The binder covers a largely β-strand surface of the UPF0237 protein Mtc_0294 from Euryarchaeota, together with a loop and helix near the target's C-terminus. It is a 93-residue helical minibinder that meets this surface mainly through helices 1 and 4.

Target sequence: MAKERAVITVTGVDHPGIIAAITKALADQDVNIEDLSQTIVQGLFTMILIADITDHDLSKLQQTMARVGKKQGVQITVQHEDIFKYMHRV

Starting binder sequence: SQEIEELVLSLSQVIEELGQGNFERARDVIIQMIRAGREHIVPLSLLEELLSVVEDMIRVHKAGGPDAKKKLRKLATKAMKLMVQVHKSIAAN

Predicted starting complex, target first:
């Protein structure tokens, strides 16, 4: 089975519990985090992580992350490594 | 600081443009990051490596062919890893 990865980005006003909410949502879907970087710049929370999404539904993961983002007051994006799949045909 | 905030926003733009398949836009953002002269925060070699990967994406996408999607996936994985390294460099400051 070929490995599939996504990069997840998080940006928003810092507050306790952002990482916990995101990592719990990923764990609940059995999504493994392969790498993660997080920092806070003058109250701005920023995080990037690489997730192993092999055998996972990208659309479902995106919906989950959007729901978590709304609840936490942060913007979350999910970008699949197979980016050609999302290019629109003209 | 303003420098760090600008780098975070630029990196976020690169990620978004790559995810949409806008490789030339992503390349232009990386070039502006290099031109900003922030070597004390993010190593120039790291940004140059990311730029090289995106330039390869442009070449593969333009050339097309039966293996283009497979090649782009490999390049995307490499870009993802490099972007995490860029973020880690920013976070270290």
């Amino acid at each position: 089975m070929a490995k599939e990865r996504a990069v997840i980005t998080v940006t928003g006003v810092d507050h306790p519990g952002i990482i916990a909410a995101i990592t719990k949502a990923l764990a609940d879907q059995d999504v493994n985090i392969e790498d993660l970087s997080q920092t806070i710049v003058q109250g701005l929370f920023t995080m990037i992580l690489i997730a192993d999404i092999t055998d996972h539904d990208l659309s479902k993961l995106q919906q989950t992350m959007a729901r978590v983002g709304k609840k936490q007051g942060v913007q979350i994006t999910v970008q699949h490594e197979d980016i050609f799949k999302y290019m629109h045909r003209v | 600081s303003q420098e760090i905030e600008e780098l975070v926003l630029s990196l976020s733009q690169v990620i978004e443009e790559l995810g949409q398949g806008n490789f030339e836009r992503a390349r232009d953002v990386i070039i502006q990051m290099i031109r900003a002269g922030r070597e004390h925060i993010v190593p120039l070699s790291l940004l140059e490596e990311l730029l090289s990967v995106v330039e390869d994406m442009i070449r593969v996408h333009k050339a097309g062919g039966p293996d283009a999607k497979k090649k782009l996936r490999k390049l995307a994985t490499k870009a993802m890893k490099l972007m995490v390294q860029v973020h880690k460099s920013i976070a270290a400051n």

All structures and binding changes are computed, not measured, and reflect how a structure prediction model rates each interface. Each mutant is made from and compared with the baseline, the best design up to that point.

## Mutant 1: position 73

The substitution is R to M at position 73 in helix 4, where arginine lies against target E81 and forms a salt bridge with target D82. Carrying it, the binder forms a weaker predicted interaction than the baseline, and the starting design stays. Methionine only grazes target E81, so the likely cost is the loss of a positive charge beside this acidic loop.

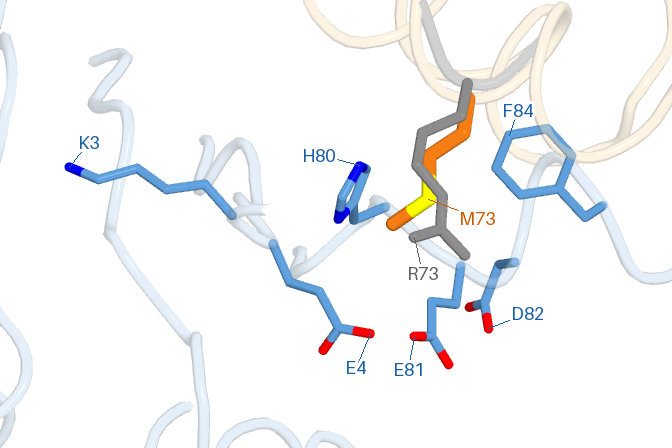
R (gray) to M (orange) at position 73, with target residues including E81 and D82 in blue. Only one of the repeated predictions is pictured each time, with dashes for its possible hydrogen bonds; the description keeps to bonds found in a majority of the models.

## Mutant 2: position 12

S to L at position 12 replaces a helix 1 serine that just reaches target T11. The mutant's modelled binding outperforms the baseline, and the substitution is carried forward. Leucine rests on target T9 and T11, probably filling space over their methyl groups that serine leaves open.

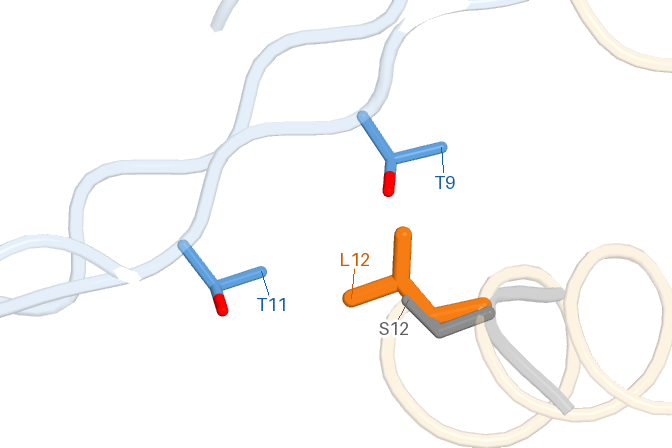
S to L at position 12, beside target T9 and T11.

## Mutant 3: positions 10 and 84

S to A at position 10 accompanies V to I at position 84. The serine has no stable target contact, while the valine sits against target D35, I48 and I50. Predicted binding is judged about equivalent to the baseline, and neither substitution is kept. Alanine stays out of the interface, and isoleucine adds target L36 to valine's contacts. Either branched side chain appears to fit.

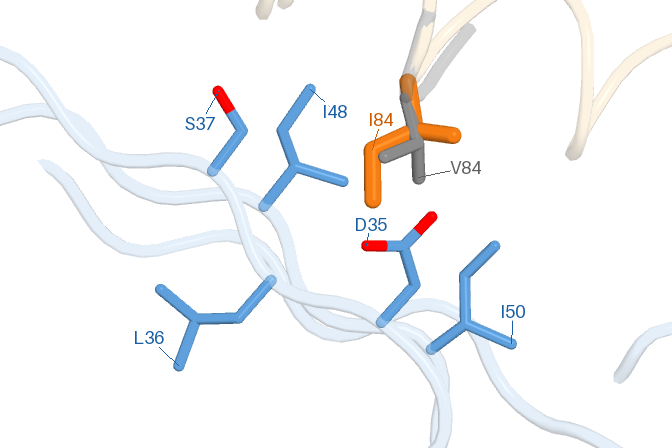
V to I at position 84, near target D35, L36, I48 and I50.

## Mutant 4: position 91

A to T at position 91 alters the end of helix 4, where alanine meets target T39. The predicted effect on binding is strongly unfavorable, and alanine stays. Threonine still touches target T39, so the contacts do not explain so large a drop. A β-branched side chain may crowd this spot or suit the helix poorly.

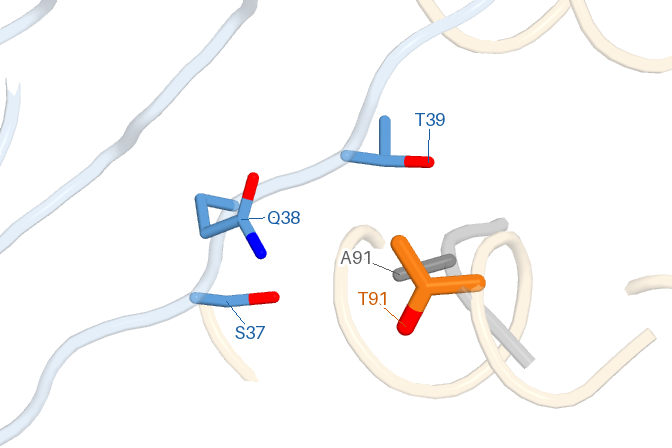
A to T at position 91, beside target S37, Q38 and T39.

## Mutant 5: positions 15 and 61

I to Y at position 15 is paired with H to N at position 61. The isoleucine, in helix 1, contacts target T9 and I48, and the histidine, in helix 3, contacts target M87. With both substitutions, the computed interaction is weaker than that of the baseline, which stands.

Tyrosine hydrogen bonds to the backbone of target V7, T77 and Q79 but leaves I48, and asparagine has no lasting target contact. Lost nonpolar packing may outweigh the new hydrogen bonds, although neither substitution is tested alone.

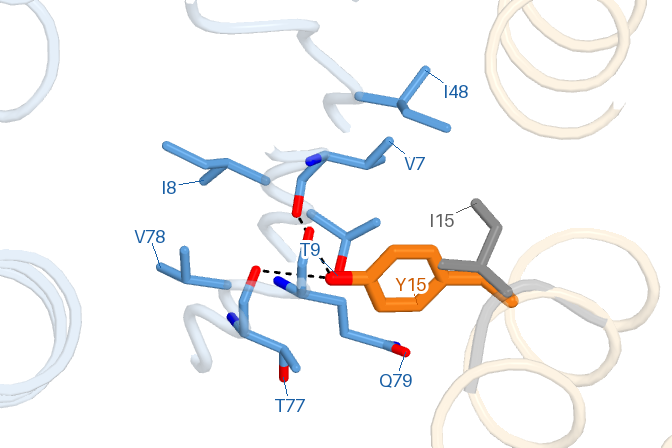
I to Y at position 15, near target V7, T9, I48, T77 and Q79.

## Mutant 6: position 77

T to Y at position 77 replaces a helix 4 threonine that hydrogen bonds to target E81. This mutant surpasses the baseline in predicted binding and takes its place. Tyrosine lies against target R5 and hydrogen bonds to target E34, while binder M80 gains contact with target I50. The longer side chain probably helps by reaching surface that threonine cannot.

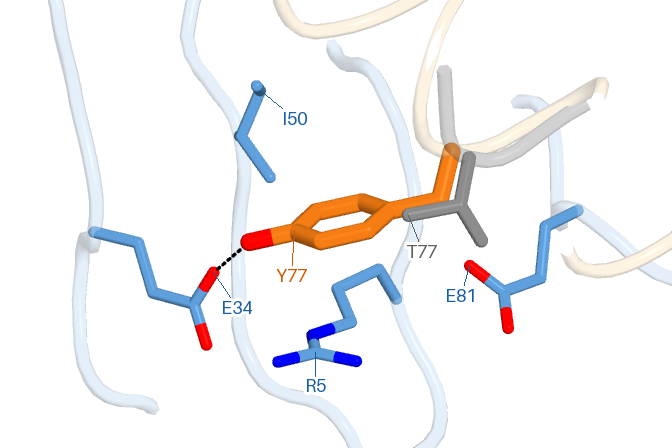
T to Y at position 77, among target R5, E34, I50 and E81.

## Mutant 7: positions 69 and 83

K to R at position 69 and M to F at position 83 both fall in helix 4. In the baseline, the lysine has no persistent target contact and the methionine only brushes target I48. Modelled binding is judged better, and both substitutions are carried forward.

Arginine forms a salt bridge with target D82 and touches target K85, while phenylalanine lightly meets target V7 and I48. The added charge pair is a plausible reason, but the two contributions cannot be separated.

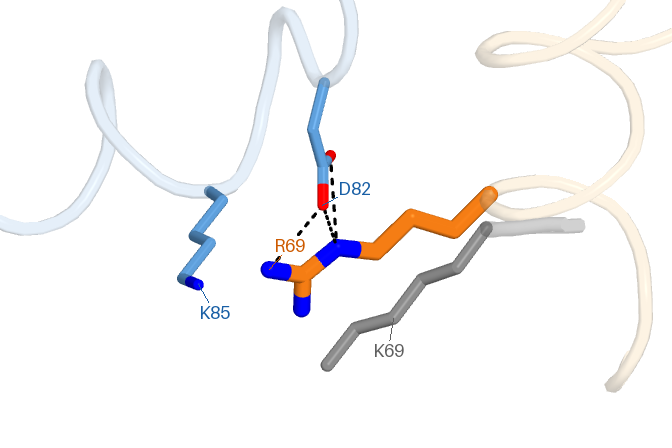
K to R at position 69, beside target D82 and K85.

## Mutant 8: position 16

E to D at position 16 shortens a helix 1 side chain that scarcely reaches target Q79. The expected effect on binding is essentially null, and the baseline is unchanged. Aspartate makes the same marginal contact, which suggests a peripheral position.

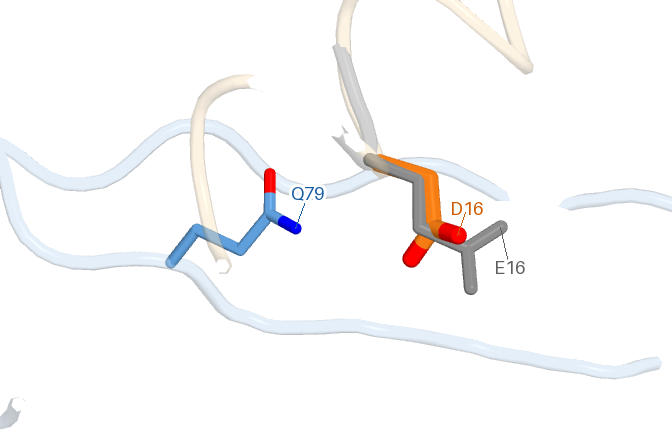
E to D at position 16, near target Q79.

## Mutant 9: position 4

I to L at position 4 changes a helix 1 residue resting on target V41. The resulting binder forms a predicted interaction that roughly matches the baseline, so isoleucine stays. Leucine covers the same valine, and nonpolar character seems to matter more here than branching.

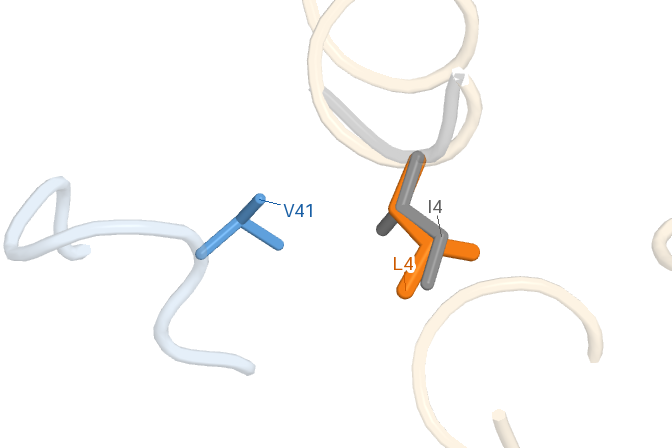
I to L at position 4, beside target V41.

## Mutant 10: position 77

Y to R at position 77 removes the tyrosine that contacts target R5 and E34. Computed binding parallels the baseline, which keeps tyrosine. Arginine forms a salt bridge with target E81 but sits near the like charge of target R5. Two long polar side chains thus appear to serve comparably through different partners.

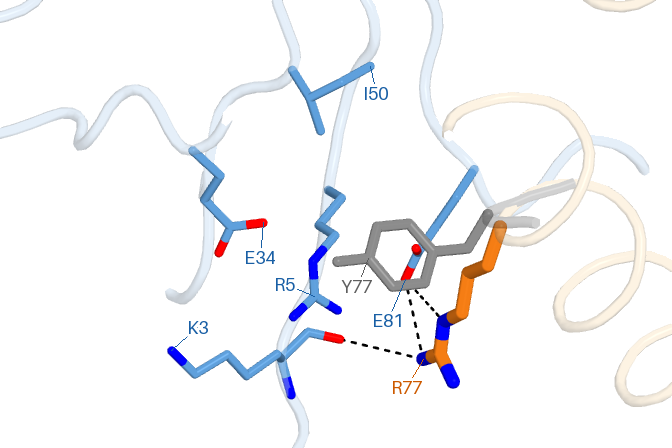
Y to R at position 77, near target R5, E34 and E81.

## Mutant 11: position 72

L to E at position 72 puts a charge where a helix 4 leucine meets target F84. Predicted binding is rated about equal to the baseline, and the substitution is not kept. Glutamate makes no sustained target contact. The leucine may be dispensable because binder F23 and H61 also cover target F84.

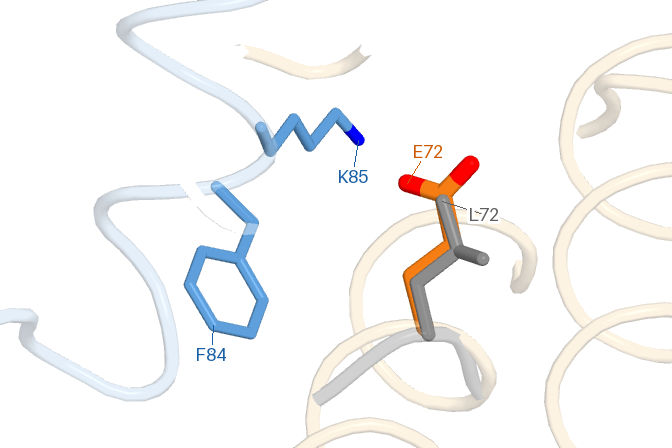
L to E at position 72, near target F84 and K85.

## Mutant 12: positions 81 and 87

K to N at position 81 comes with H to M at position 87, both in helix 4. The lysine skims target I50, whereas the histidine hydrogen bonds to target S37 and T46 and contacts Q38, T39 and I48. The modelled effect on binding is unfavorable, and both are dropped.

Asparagine remains marginal. Methionine occupies the histidine's site without its hydrogen bonds, and binder A91 loses contact with target T39. These losses are the likelier cause, though the pairing leaves that unproven.

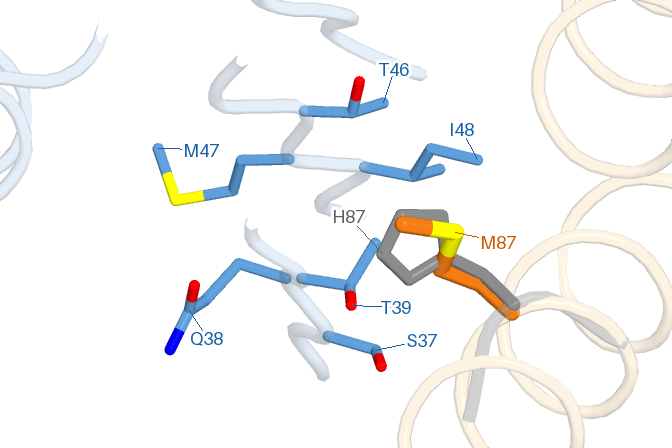
H to M at position 87, among target S37, T39, T46 and I48.

## Mutant 13: position 5

E to R at position 5 reverses a helix 1 charge at the fringe of target V41, Q42 and L44. With arginine, the predicted interaction is about as strong as that of the baseline, which is retained. The new side chain settles against target L44 but finds no charged partner, perhaps explaining why either charge is tolerated.

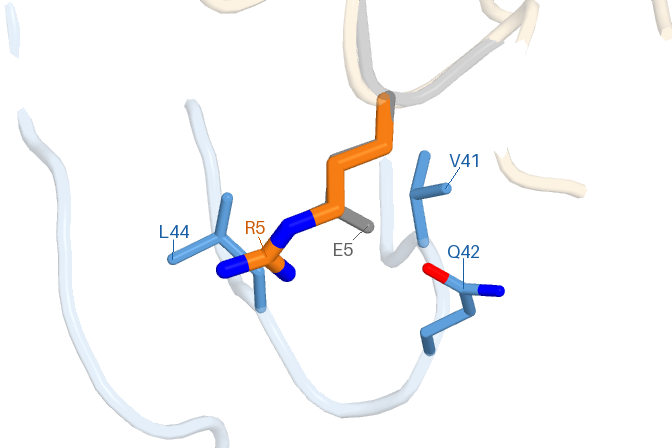
E to R at position 5, near target V41, Q42 and L44.

## Mutant 14: position 16

E to F at position 16 swaps the glutamate that grazes target Q79 for an aromatic residue. Expected binding is on a par with the baseline, and glutamate stays. Phenylalanine also makes only slight contact with target Q79, suggesting that neither size nor charge matters much here.

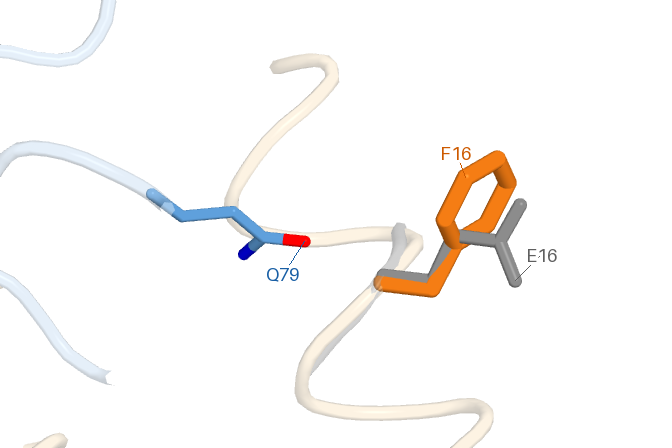
E to F at position 16, near target Q79.

## Mutant 15: position 88

K to R at position 88 replaces a helix 4 lysine that forms a salt bridge with target D35 and touches target S37. Computed binding is judged roughly equivalent, so the baseline holds. Arginine keeps the salt bridge and adds a hydrogen bond to the backbone of target L36. The shared positive charge is probably what counts.

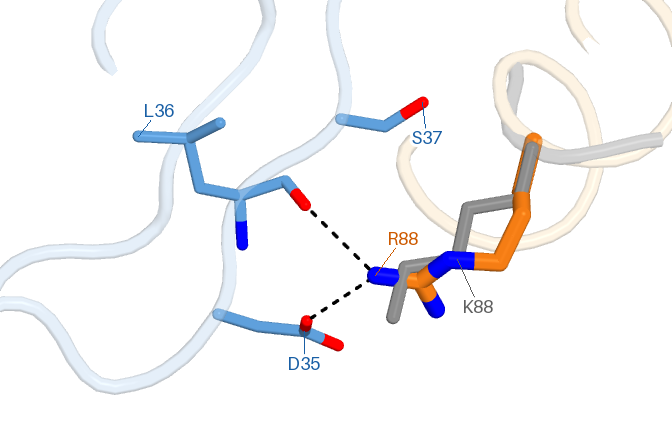
K to R at position 88, beside target D35, L36 and S37.

## Mutant 16: positions 9 and 73

L to G at position 9 is combined with R to E at position 73. The leucine hardly meets target L44. The arginine now contacts target D82, forms a salt bridge with target E81 and hydrogen bonds to the backbone of target K3. The predicted effect on binding is unfavorable, and neither is retained.

Glutamate brings a negative charge close to target E81 and D82, and glycine makes no stable target contact. Repulsion is a likely cause, though glycine may also destabilize helix 1.

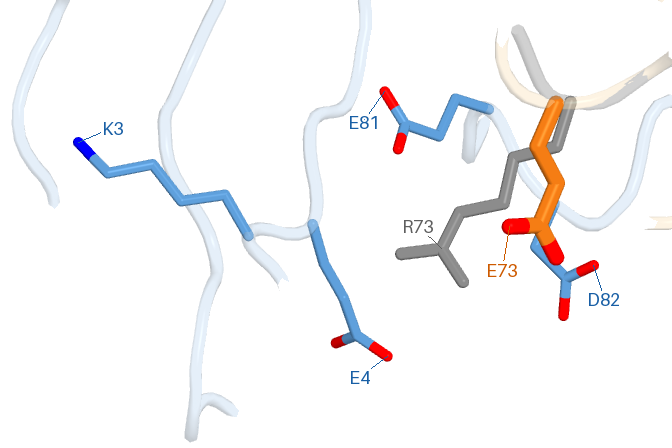
R to E at position 73, near target K3, E81 and D82.

## Mutant 17: positions 19 and 73

G to Y at position 19 joins R to Y at position 73. The glycine, in helix 1, borders target Q79 and I83, and the arginine engages target K3, E81 and D82. Carrying both, the binder forms a weaker modelled interaction than the baseline, which remains in place.

Binder Y19 rests on target Q79 and I83. Binder Y73 hydrogen bonds to target E81 but cannot form a salt bridge, and binder Y77 loses its bond to target E34. The missing charge may again be responsible, but an effect of position 19 is not excluded.

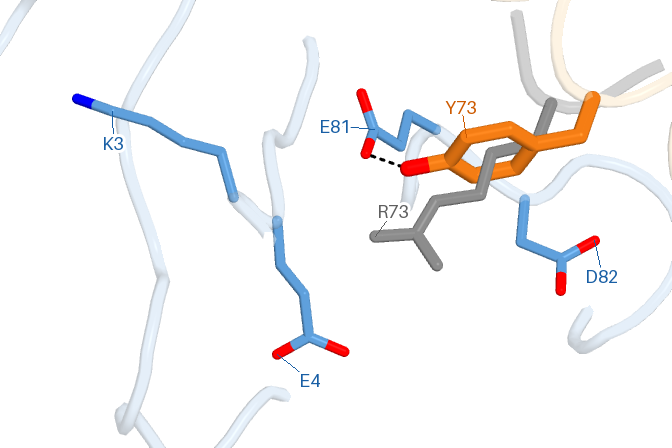
R to Y at position 73, near target K3, E81 and D82.

## Mutant 18: positions 77 and 87

Y to N at position 77 accompanies H to M at position 87. The tyrosine contacts target R5 and E34, and the histidine hydrogen bonds to target S37 and T46. The mutant's predicted binding underperforms the baseline, and both are set aside.

Asparagine hydrogen bonds to target E81, as the original threonine does. Methionine again lacks the histidine's hydrogen bonds, and binder A91 again leaves target T39. Either substitution could contribute.

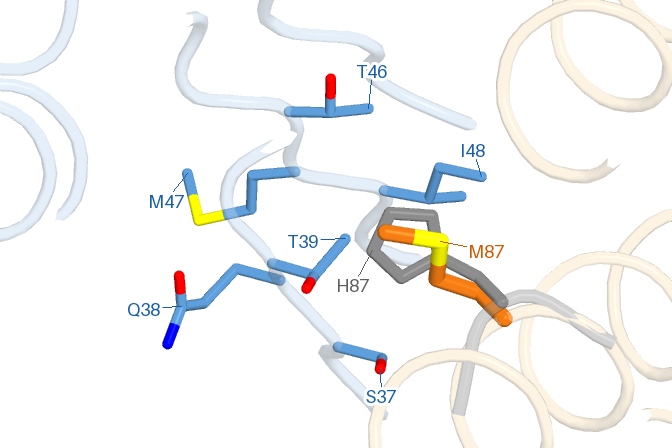
H to M at position 87, among target S37, T39, T46 and I48.

## What the target favors

The best design carries S to L at position 12, K to R at position 69, T to Y at position 77 and M to F at position 83. Its predicted binding is far better than that of the start, and its interface is modelled with confidence.

Final binder sequence: SQEIEELVLSLLQVIEELGQGNFERARDVIIQMIRAGREHIVPLSLLEELLSVVEDMIRVHKAGGPDARKKLRKLAYKAMKLFVQVHKSIAAN

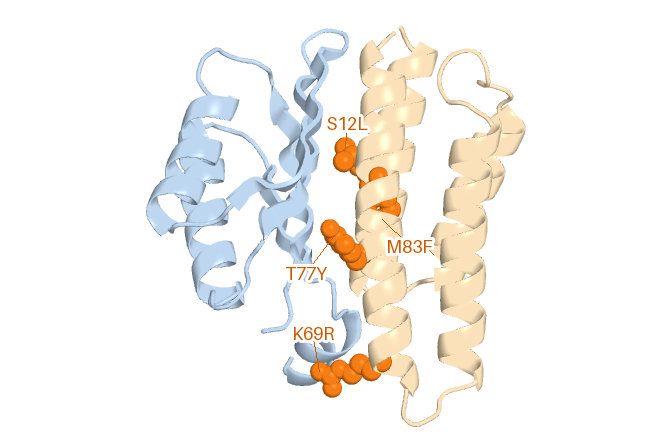
The final complex, with the target pale blue, the binder pale orange and side chains that differ from the start as orange spheres.

Along binder helix 1, the predictions favor nonpolar side chains against the target's strands, notably leucine at position 12 over target T9 and T11. On helix 4, they favor arginine at position 73 beside target E81 and D82, and arginine at 69 together with phenylalanine at 83. Position 77 suits a long polar residue, either tyrosine or arginine. Further along, the best design retains nonpolar residues at 80 and 84, a histidine at 87 that hydrogen bonds to target S37 and T46, a positive charge at 88 for target D35, and a small alanine at 91.

Binder positions 4, 5, 16 and 72 tolerate the substitutions tried without a clear gain. The predictions argue most strongly against threonine at position 91, and consistently against removing the positive charge at 73. On the evidence of paired substitutions only, they also discourage methionine at 87 and the combination of tyrosine at 15 with asparagine at 61.